A site that mixes charged and nonpolar groups poses an awkward chemical problem: a binder has to cover the greasy patches without leaving the neighbouring charges stripped of water and unpartnered. The target here, a winged helix DNA-binding domain-containing protein from Sphingomonas, presented such a surface to an antibody Fv. All structures and outcomes were computed, so each verdict reflects a predicted interface rather than an experiment.

Target sequence: MTNIRILTAWAHALAYITRETPVRLSVAQLAVFALAALGDRMGTPVTFTQLHDALDGAPGGAIHTTYGVFFEERRGVRNLGWLRQERSVDDLRIKWLRLTPKGAEVLDAVLRHLETGEQD

Starting Fv: VH: EVQLVESGGGLVQPGGSLRLSCVASGFTIRFYLINWVRQAPGKGLEWLSYILGLLNIEYYADSVKGRFTISRDNAKNSMYLQMNSLRAEDTAVYYCVRSNLFLIPLFGDNEEESWGQGTLVTVSS VL: DIVMTQSPLSLPVTPGEPASISCRSSQSLDDKNGNYLDWYLQKPGQSPQLLIYLASNRASGVPDRFSGSGSGTDFTLKISRVEAEDVGVYYCMQFKPHRTFGQGTRLEIK

In silico complex, binder last:
Amino acid sequence: MTNIRILTAWAHALAYITRETPVRLSVAQLAVFALAALGDRMGTPVTFTQLHDALDGAPGGAIHTTYGVFFEERRGVRNLGWLRQERSVDDLRIKWLRLTPKGAEVLDAVLRHLETGEQD
Amino acid sequence: EVQLVESGGGLVQPGGSLRLSCVASGFTIRFYLINWVRQAPGKGLEWLSYILGLLNIEYYADSVKGRFTISRDNAKNSMYLQMNSLRAEDTAVYYCVRSNLFLIPLFGDNEEESWGQGTLVTVSS
Amino acid sequence: DIVMTQSPLSLPVTPGEPASISCRSSQSLDDKNGNYLDWYLQKPGQSPQLLIYLASNRASGVPDRFSGSGSGTDFTLKISRVEAEDVGVYYCMQFKPHRTFGQGTRLEIK
């Protein structure tokens, strides 16, 4: 994949996310979604705490509000419903991040844009 | 061509240590999930460990947790398994495995699973 | 850890006859987007090879006499007509989460 094709694919994927997301997402929030989705799809799920530690606590210290946007709607908060938490059978304190059907649709669309690079 | 080659197996006494290596070619190890799996002679497959390199998150089967350490060196396109406090029941052929990515619907050729040939570890007096 | 239980552990079959192998997990492997279960075949003297992915999809080069089915906690691998080259040990493996193999089913020709 050439550098121009890579840049084009990235720009198209970001444009898609922007058009299809009714809320503003920060770079940290997109990273959380992408890493959680990758873990779920590989069968190597991660927790929010693991993502927090790996991302070195995003500036501003708003980690609790950073990922909340991805879960189901709460009163007064616009939520996307792209992720859900699943408790580990072996340790109920562990909450794995999983894609919802809606989150899976979003991921798949993003991946299609990244694959082709030249499509809307 | 995708290949995974294990090395470092051999004969070791109980309580000893070995370091296994897995060298990858034909793909960049950083972008894939690589696992250690073992098979004792005449026995079934046992998953042991993987590492999520971007996140530095390691997972281990309970049978080896605390004794084995997985690591990888992206510059050498290699993965390692440091095995300490070895026991007779650790006697096995050890495989490195690039997991399939069929739940990530992008690239058929890049999604394929690949197994190495294995390296034999014998733990015996 | 999730426990994966295969049945039978030994399966002698006459060539040309069907074979069926069962795999049960201690918890559901379902997701609306797929079942987190793969099947492997290890032929004598070889490394394991992927046979079926996501419960029901044949891997590249796998003959259509192999089929996978099931959902939730119960999965089945079927061979419609066993051939001599099908001899080996069959494993199911879950990956929701991490990875766990079943004990294996040794398929032999009677």

Numbering runs sequentially along each chain. Binder residues are marked heavy-chain or light-chain, and unmarked residues belong to the target. Each candidate was built on, and compared with, the best design so far, called the incumbent.

The first candidate swapped heavy-chain L to P at position 33 and P to K at position 105, and was predicted to bind more weakly. The leucine had rested against M42 and T44, whereas proline reached only M42. Heavy-chain position 105 made no steady contact either way. Poorer coverage of T44 may have mattered, although neither swap was isolated.

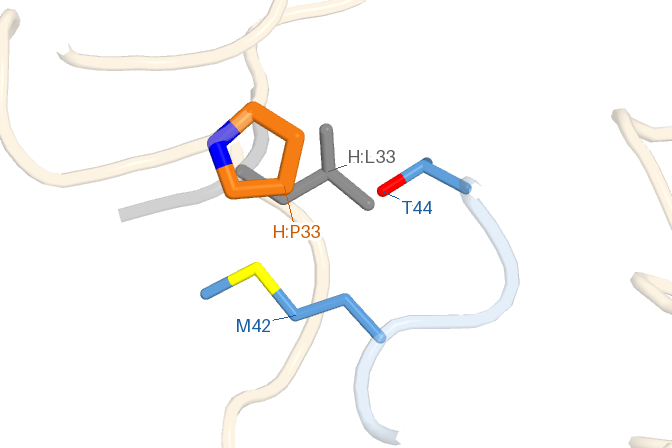
Heavy-chain L to P at position 33 beside M42 and T44, with the old side chain gray, the new one orange and target residues blue. Dashes in these pictures mark polar contacts in a single prediction; the description keeps to bonds found in a majority of the models.

Swapping heavy-chain Y to N at position 50 and Y to Q at position 59 was predicted to be harmful. Asparagine only grazed T44, against which the ring had lain. Glutamine hydrogen-bonded to T44 and the P45 backbone, but gave up its predecessor's bond to Q50 and contact with W96. The new bonds apparently could not replace what the tyrosines supplied.

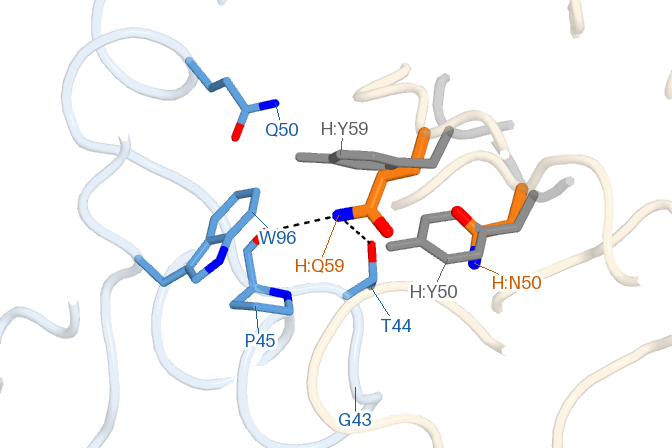
Heavy-chain Y to N at position 50 and Y to Q at position 59, with T44, P45, Q50 and W96.

Heavy-chain F to N at position 107, together with light-chain R to L at position 99, was predicted to impair binding severely. The phenylalanine had leaned on E115, and the arginine had donated a hydrogen bond to the M42 backbone, which a leucine side chain cannot do. The candidate could not be placed reliably on the target, leaving the cause unresolved.

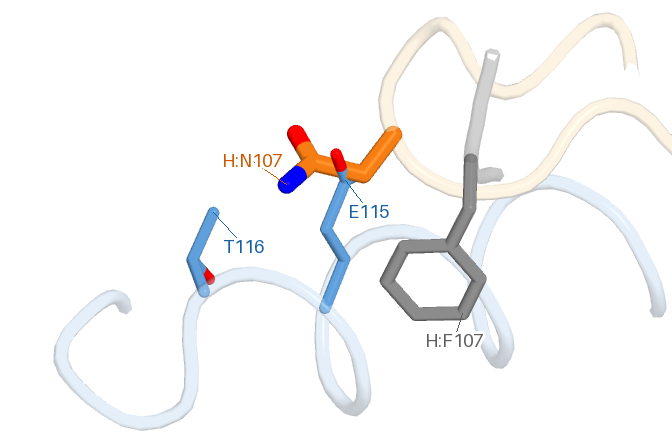
Heavy-chain F to N at position 107, overlaid on the incumbent's pose near E115 and T116.

A candidate combining heavy-chain Y to N at position 59 with light-chain Y to S at position 36 was predicted to bind far more weakly. These tyrosines had hydrogen-bonded to Q50 and D40, respectively. The shorter replacements may have fallen short of those partners, but the modelled complex was too uncertain to tell.

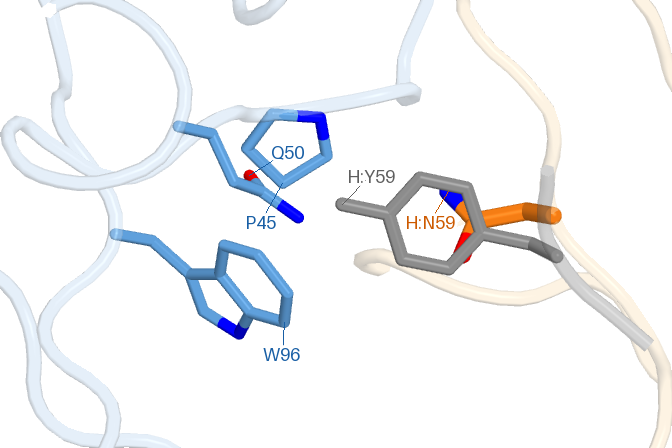
Heavy-chain Y to N at position 59, overlaid on the incumbent's pose near P45, Q50 and W96.

Light-chain Q to Y at position 27 and D to L at position 31 were together predicted to improve binding, and both were carried forward. Tyrosine touched V89, as glutamine had. The aspartate had formed a salt bridge with R84 but sat near the like charge of D40, whereas leucine lay against R98. D40 also exchanged hydrogen-bond partners, from light-chain Y36 to light-chain N33. Relief of repulsion plausibly outweighed the lost salt bridge, though either swap could have contributed.

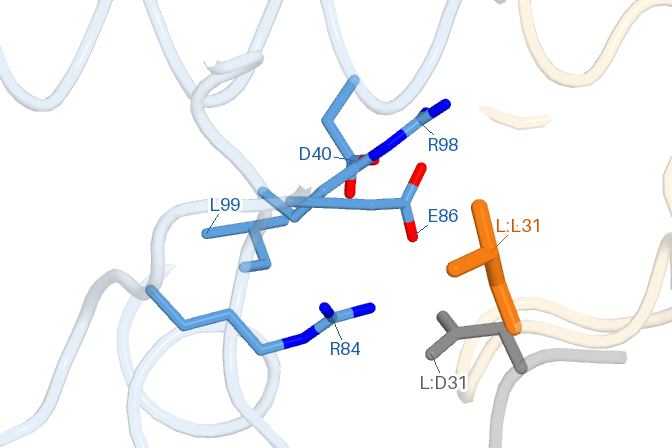
Light-chain D to L at position 31 among D40, R84, E86 and R98.

Heavy-chain F to Y at position 107 was predicted to be harmless but brought no gain, so the incumbent stood. In the incumbent's model the phenylalanine merely brushed E118, while tyrosine settled against E115. The added hydroxyl found no hydrogen-bond partner on the target, which may explain the indifference.

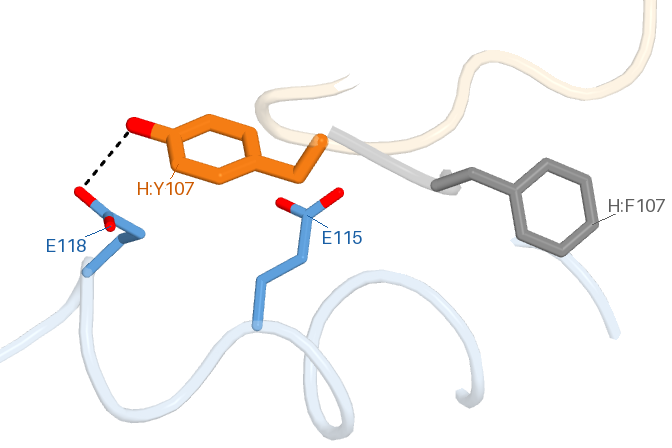
Heavy-chain F to Y at position 107 near E115 and E118, with the incumbent overlaid on the candidate's pose.

With light-chain K to L at position 32 and P to G at position 97, the Fv was predicted to bind more weakly. Leucine kept the lysine's contact with P101, but glycine lost the proline's contact with P45 and scarcely reached G43. The bond from light-chain N33 to D40 also disappeared. A looser, less well filled loop was one possible explanation.

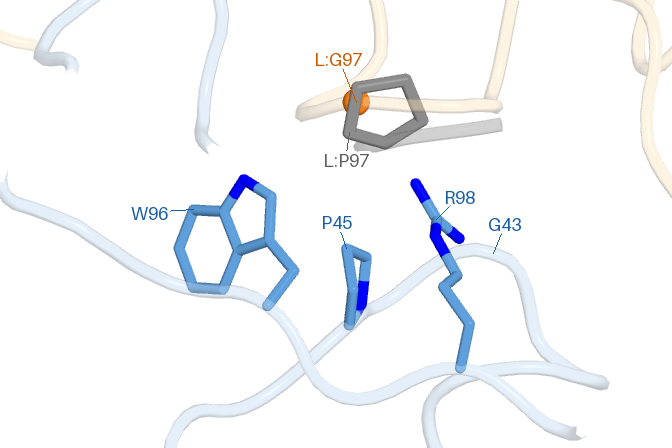
Light-chain P to G at position 97, with G43, P45, W96 and R98.

Pairing heavy-chain Y to N at position 50 with L to F at position 106 was predicted to impair binding. Asparagine again withdrew from T44, while phenylalanine, like leucine before it, only skimmed E115. Two weaker candidates now shared the loss of heavy-chain Y50, which implicated that ring without isolating it.

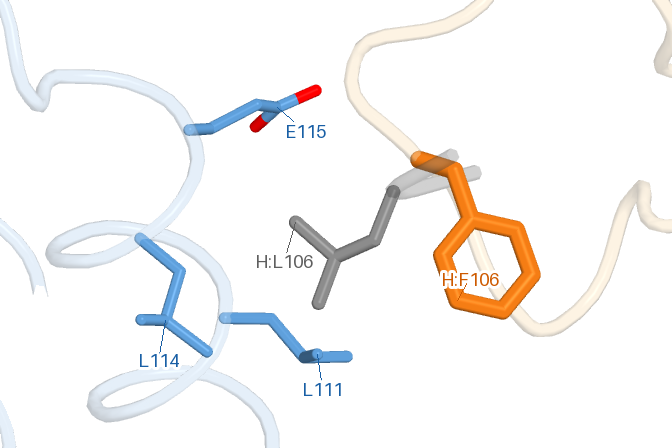
Heavy-chain L to F at position 106 near L111, L114 and E115.

The single light-chain swap of K to L at position 96 was predicted to be very harmful. The lysine had bonded to R98 through its backbone, which leucine could also do in principle. In the starting model, however, it had paired with E86, suggesting that its charge mattered. No dependable pose emerged to confirm this.

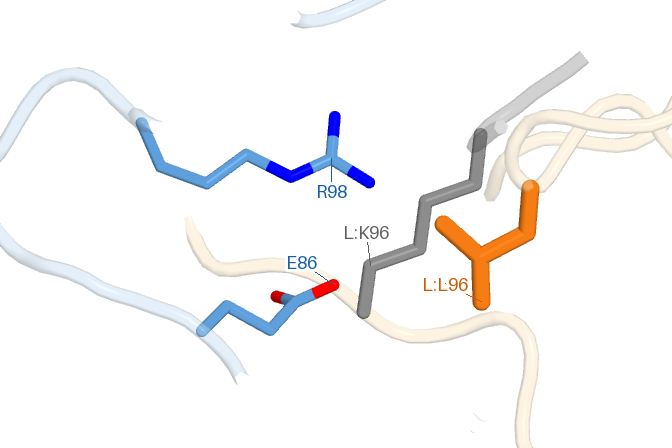
Light-chain K to L at position 96 beside E86 and R98.

Light-chain K to T at position 32 was predicted to be helpful, and this candidate became the incumbent. Lysine had simply rested on P101. Threonine kept that contact, added T100 and hydrogen-bonded to the L99 backbone. A short side chain bearing a hydroxyl seemed well suited to this stretch of main chain.

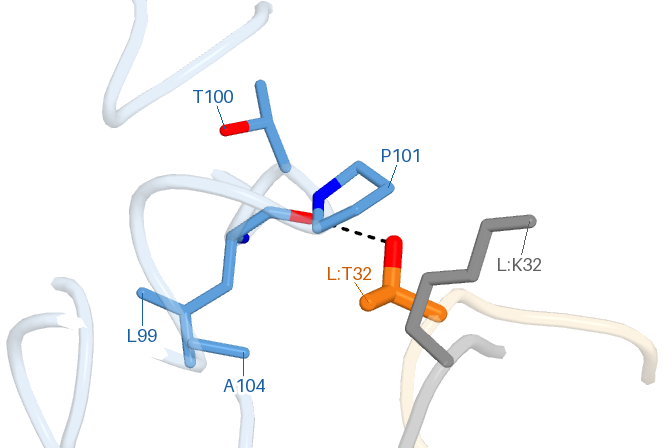
Light-chain K to T at position 32, with L99, T100, P101 and A104.

Changing heavy-chain P to R at position 105 gave a candidate predicted to bind more weakly. Both residues hardly met E115, so local contacts did not explain the result. Elsewhere, contacts with T44, L51 and V89 were lost. Proline may have held the loop in shape, consistent with the earlier candidate carrying lysine here.

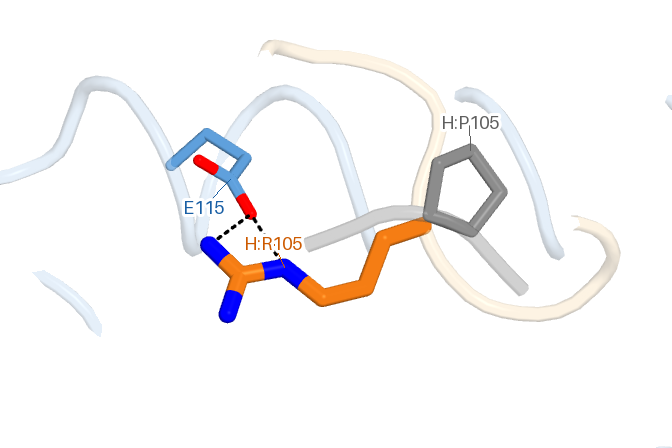
Heavy-chain P to R at position 105 near E115.

Heavy-chain I to N at position 57 left predicted binding about the same and was not retained. Isoleucine had lain against Q50, and asparagine instead hydrogen-bonded to the T44 backbone. Along with small shifts elsewhere, this appeared to be an even trade.

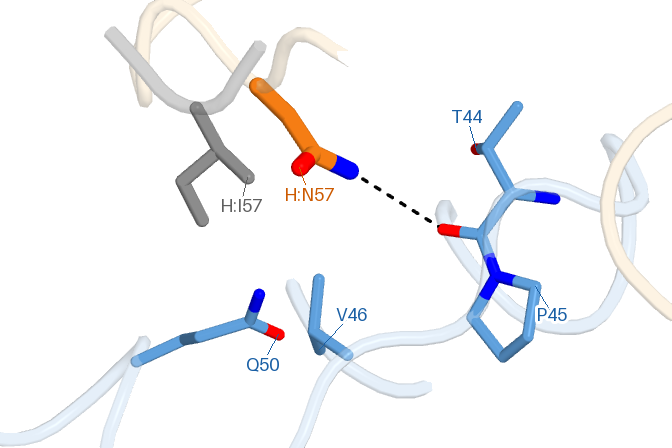
Heavy-chain I to N at position 57, with T44, P45, V46 and Q50.

Heavy-chain L to E at position 106, combined with light-chain Y to R at position 36, was predicted to be neutral, and the incumbent remained. Glutamate lost the leucine's marginal contact with E115. Arginine preserved the bond that tyrosine by then made to the D40 backbone and added a salt bridge to D40, but approached the positive R41. Gains and costs may have cancelled, within or between the swaps.

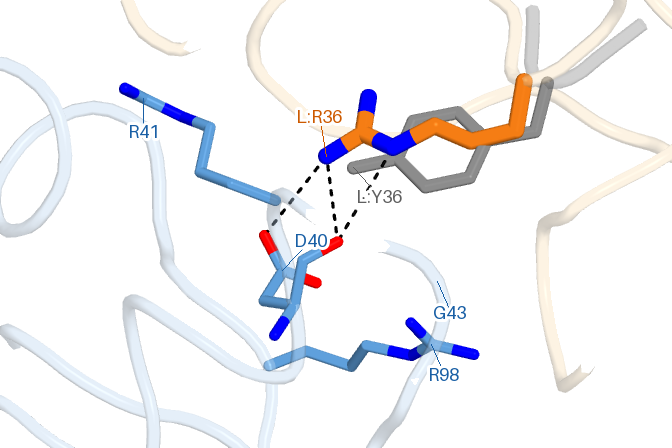
Light-chain Y to R at position 36 among D40, R41, G43 and R98.

Light-chain Y to R at position 36, combined with P to T at position 97, was predicted to improve binding, and both swaps were kept. Arginine again bridged to D40 while lying near R41. Threonine retained the proline's contact with P45, reached W96 and hydrogen-bonded to R98. Comparison with the preceding candidate pointed towards threonine, although the glutamate there might have masked a benefit from arginine.

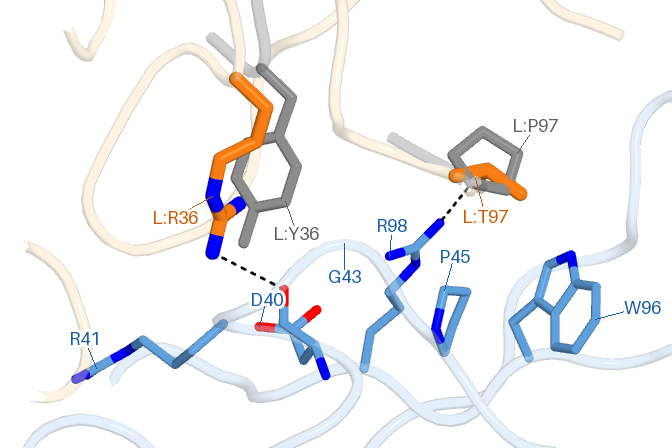
Light-chain Y to R at position 36 and P to T at position 97, with D40, R41, P45, W96 and R98.

Heavy-chain L to F at position 52 and light-chain Y to Q at position 27 were jointly predicted to make little difference, and neither was adopted. Phenylalanine extended the leucine's contact with T44 to L38 and M42, but light-chain T32 lost its bond to L99. Glutamine touched V89 just as tyrosine had, hinting that the earlier paired gain owed more to light-chain L31.

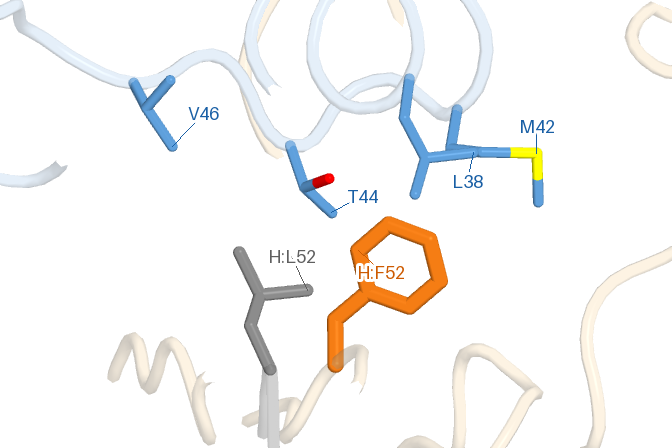
Heavy-chain L to F at position 52, with L38, M42, T44 and V46.

The best design overall therefore kept the starting heavy chain and carried light-chain Y27, L31, T32, R36 and T97. Its interface was modelled with confidence, and it was predicted to bind far more tightly than the starting Fv.

Final Fv: VH: EVQLVESGGGLVQPGGSLRLSCVASGFTIRFYLINWVRQAPGKGLEWLSYILGLLNIEYYADSVKGRFTISRDNAKNSMYLQMNSLRAEDTAVYYCVRSNLFLIPLFGDNEEESWGQGTLVTVSS VL: DIVMTQSPLSLPVTPGEPASISCRSSYSLDLTNGNRLDWYLQKPGQSPQLLIYLASNRASGVPDRFSGSGSGTDFTLKISRVEAEDVGVYYCMQFKTHRTFGQGTRLEIK

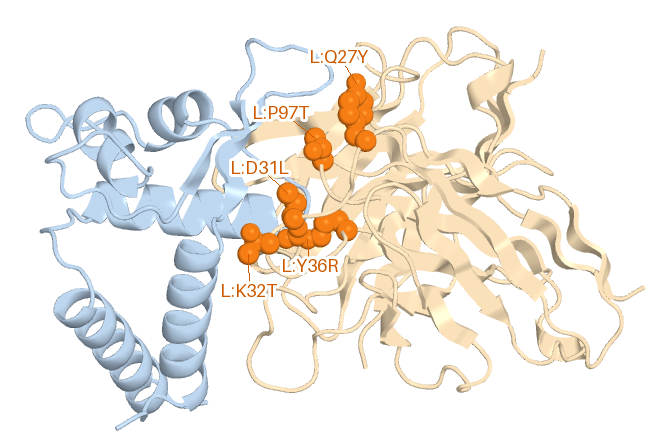
The final complex, with the target pale blue, the binder pale orange and the swapped side chains as orange spheres.

Taken together, the predictions favored nonpolar and aromatic cover over M42 and T44 from heavy-chain L33, Y50 and L52, with heavy-chain Y59 spanning Q50 and W96. Around this core they favored a nonpolar side chain at light-chain position 31, small hydrogen-bonding ones at light-chain positions 32 and 97, and lysine at light-chain position 96, facing E86. Light-chain R36 and R99 supplied partners for D40 and the M42 backbone, while heavy-chain positions 57 and 107 tolerated asparagine and tyrosine, respectively. The predictions disfavored shrinking the interface aromatics, replacing light-chain K96 or R99 with leucine, placing glycine at light-chain position 97, and exchanging heavy-chain P105 for a basic residue. Many of these preferences rested on paired swaps, and the clearest came from single swaps at light-chain positions 32 and 96 and heavy-chain position 105.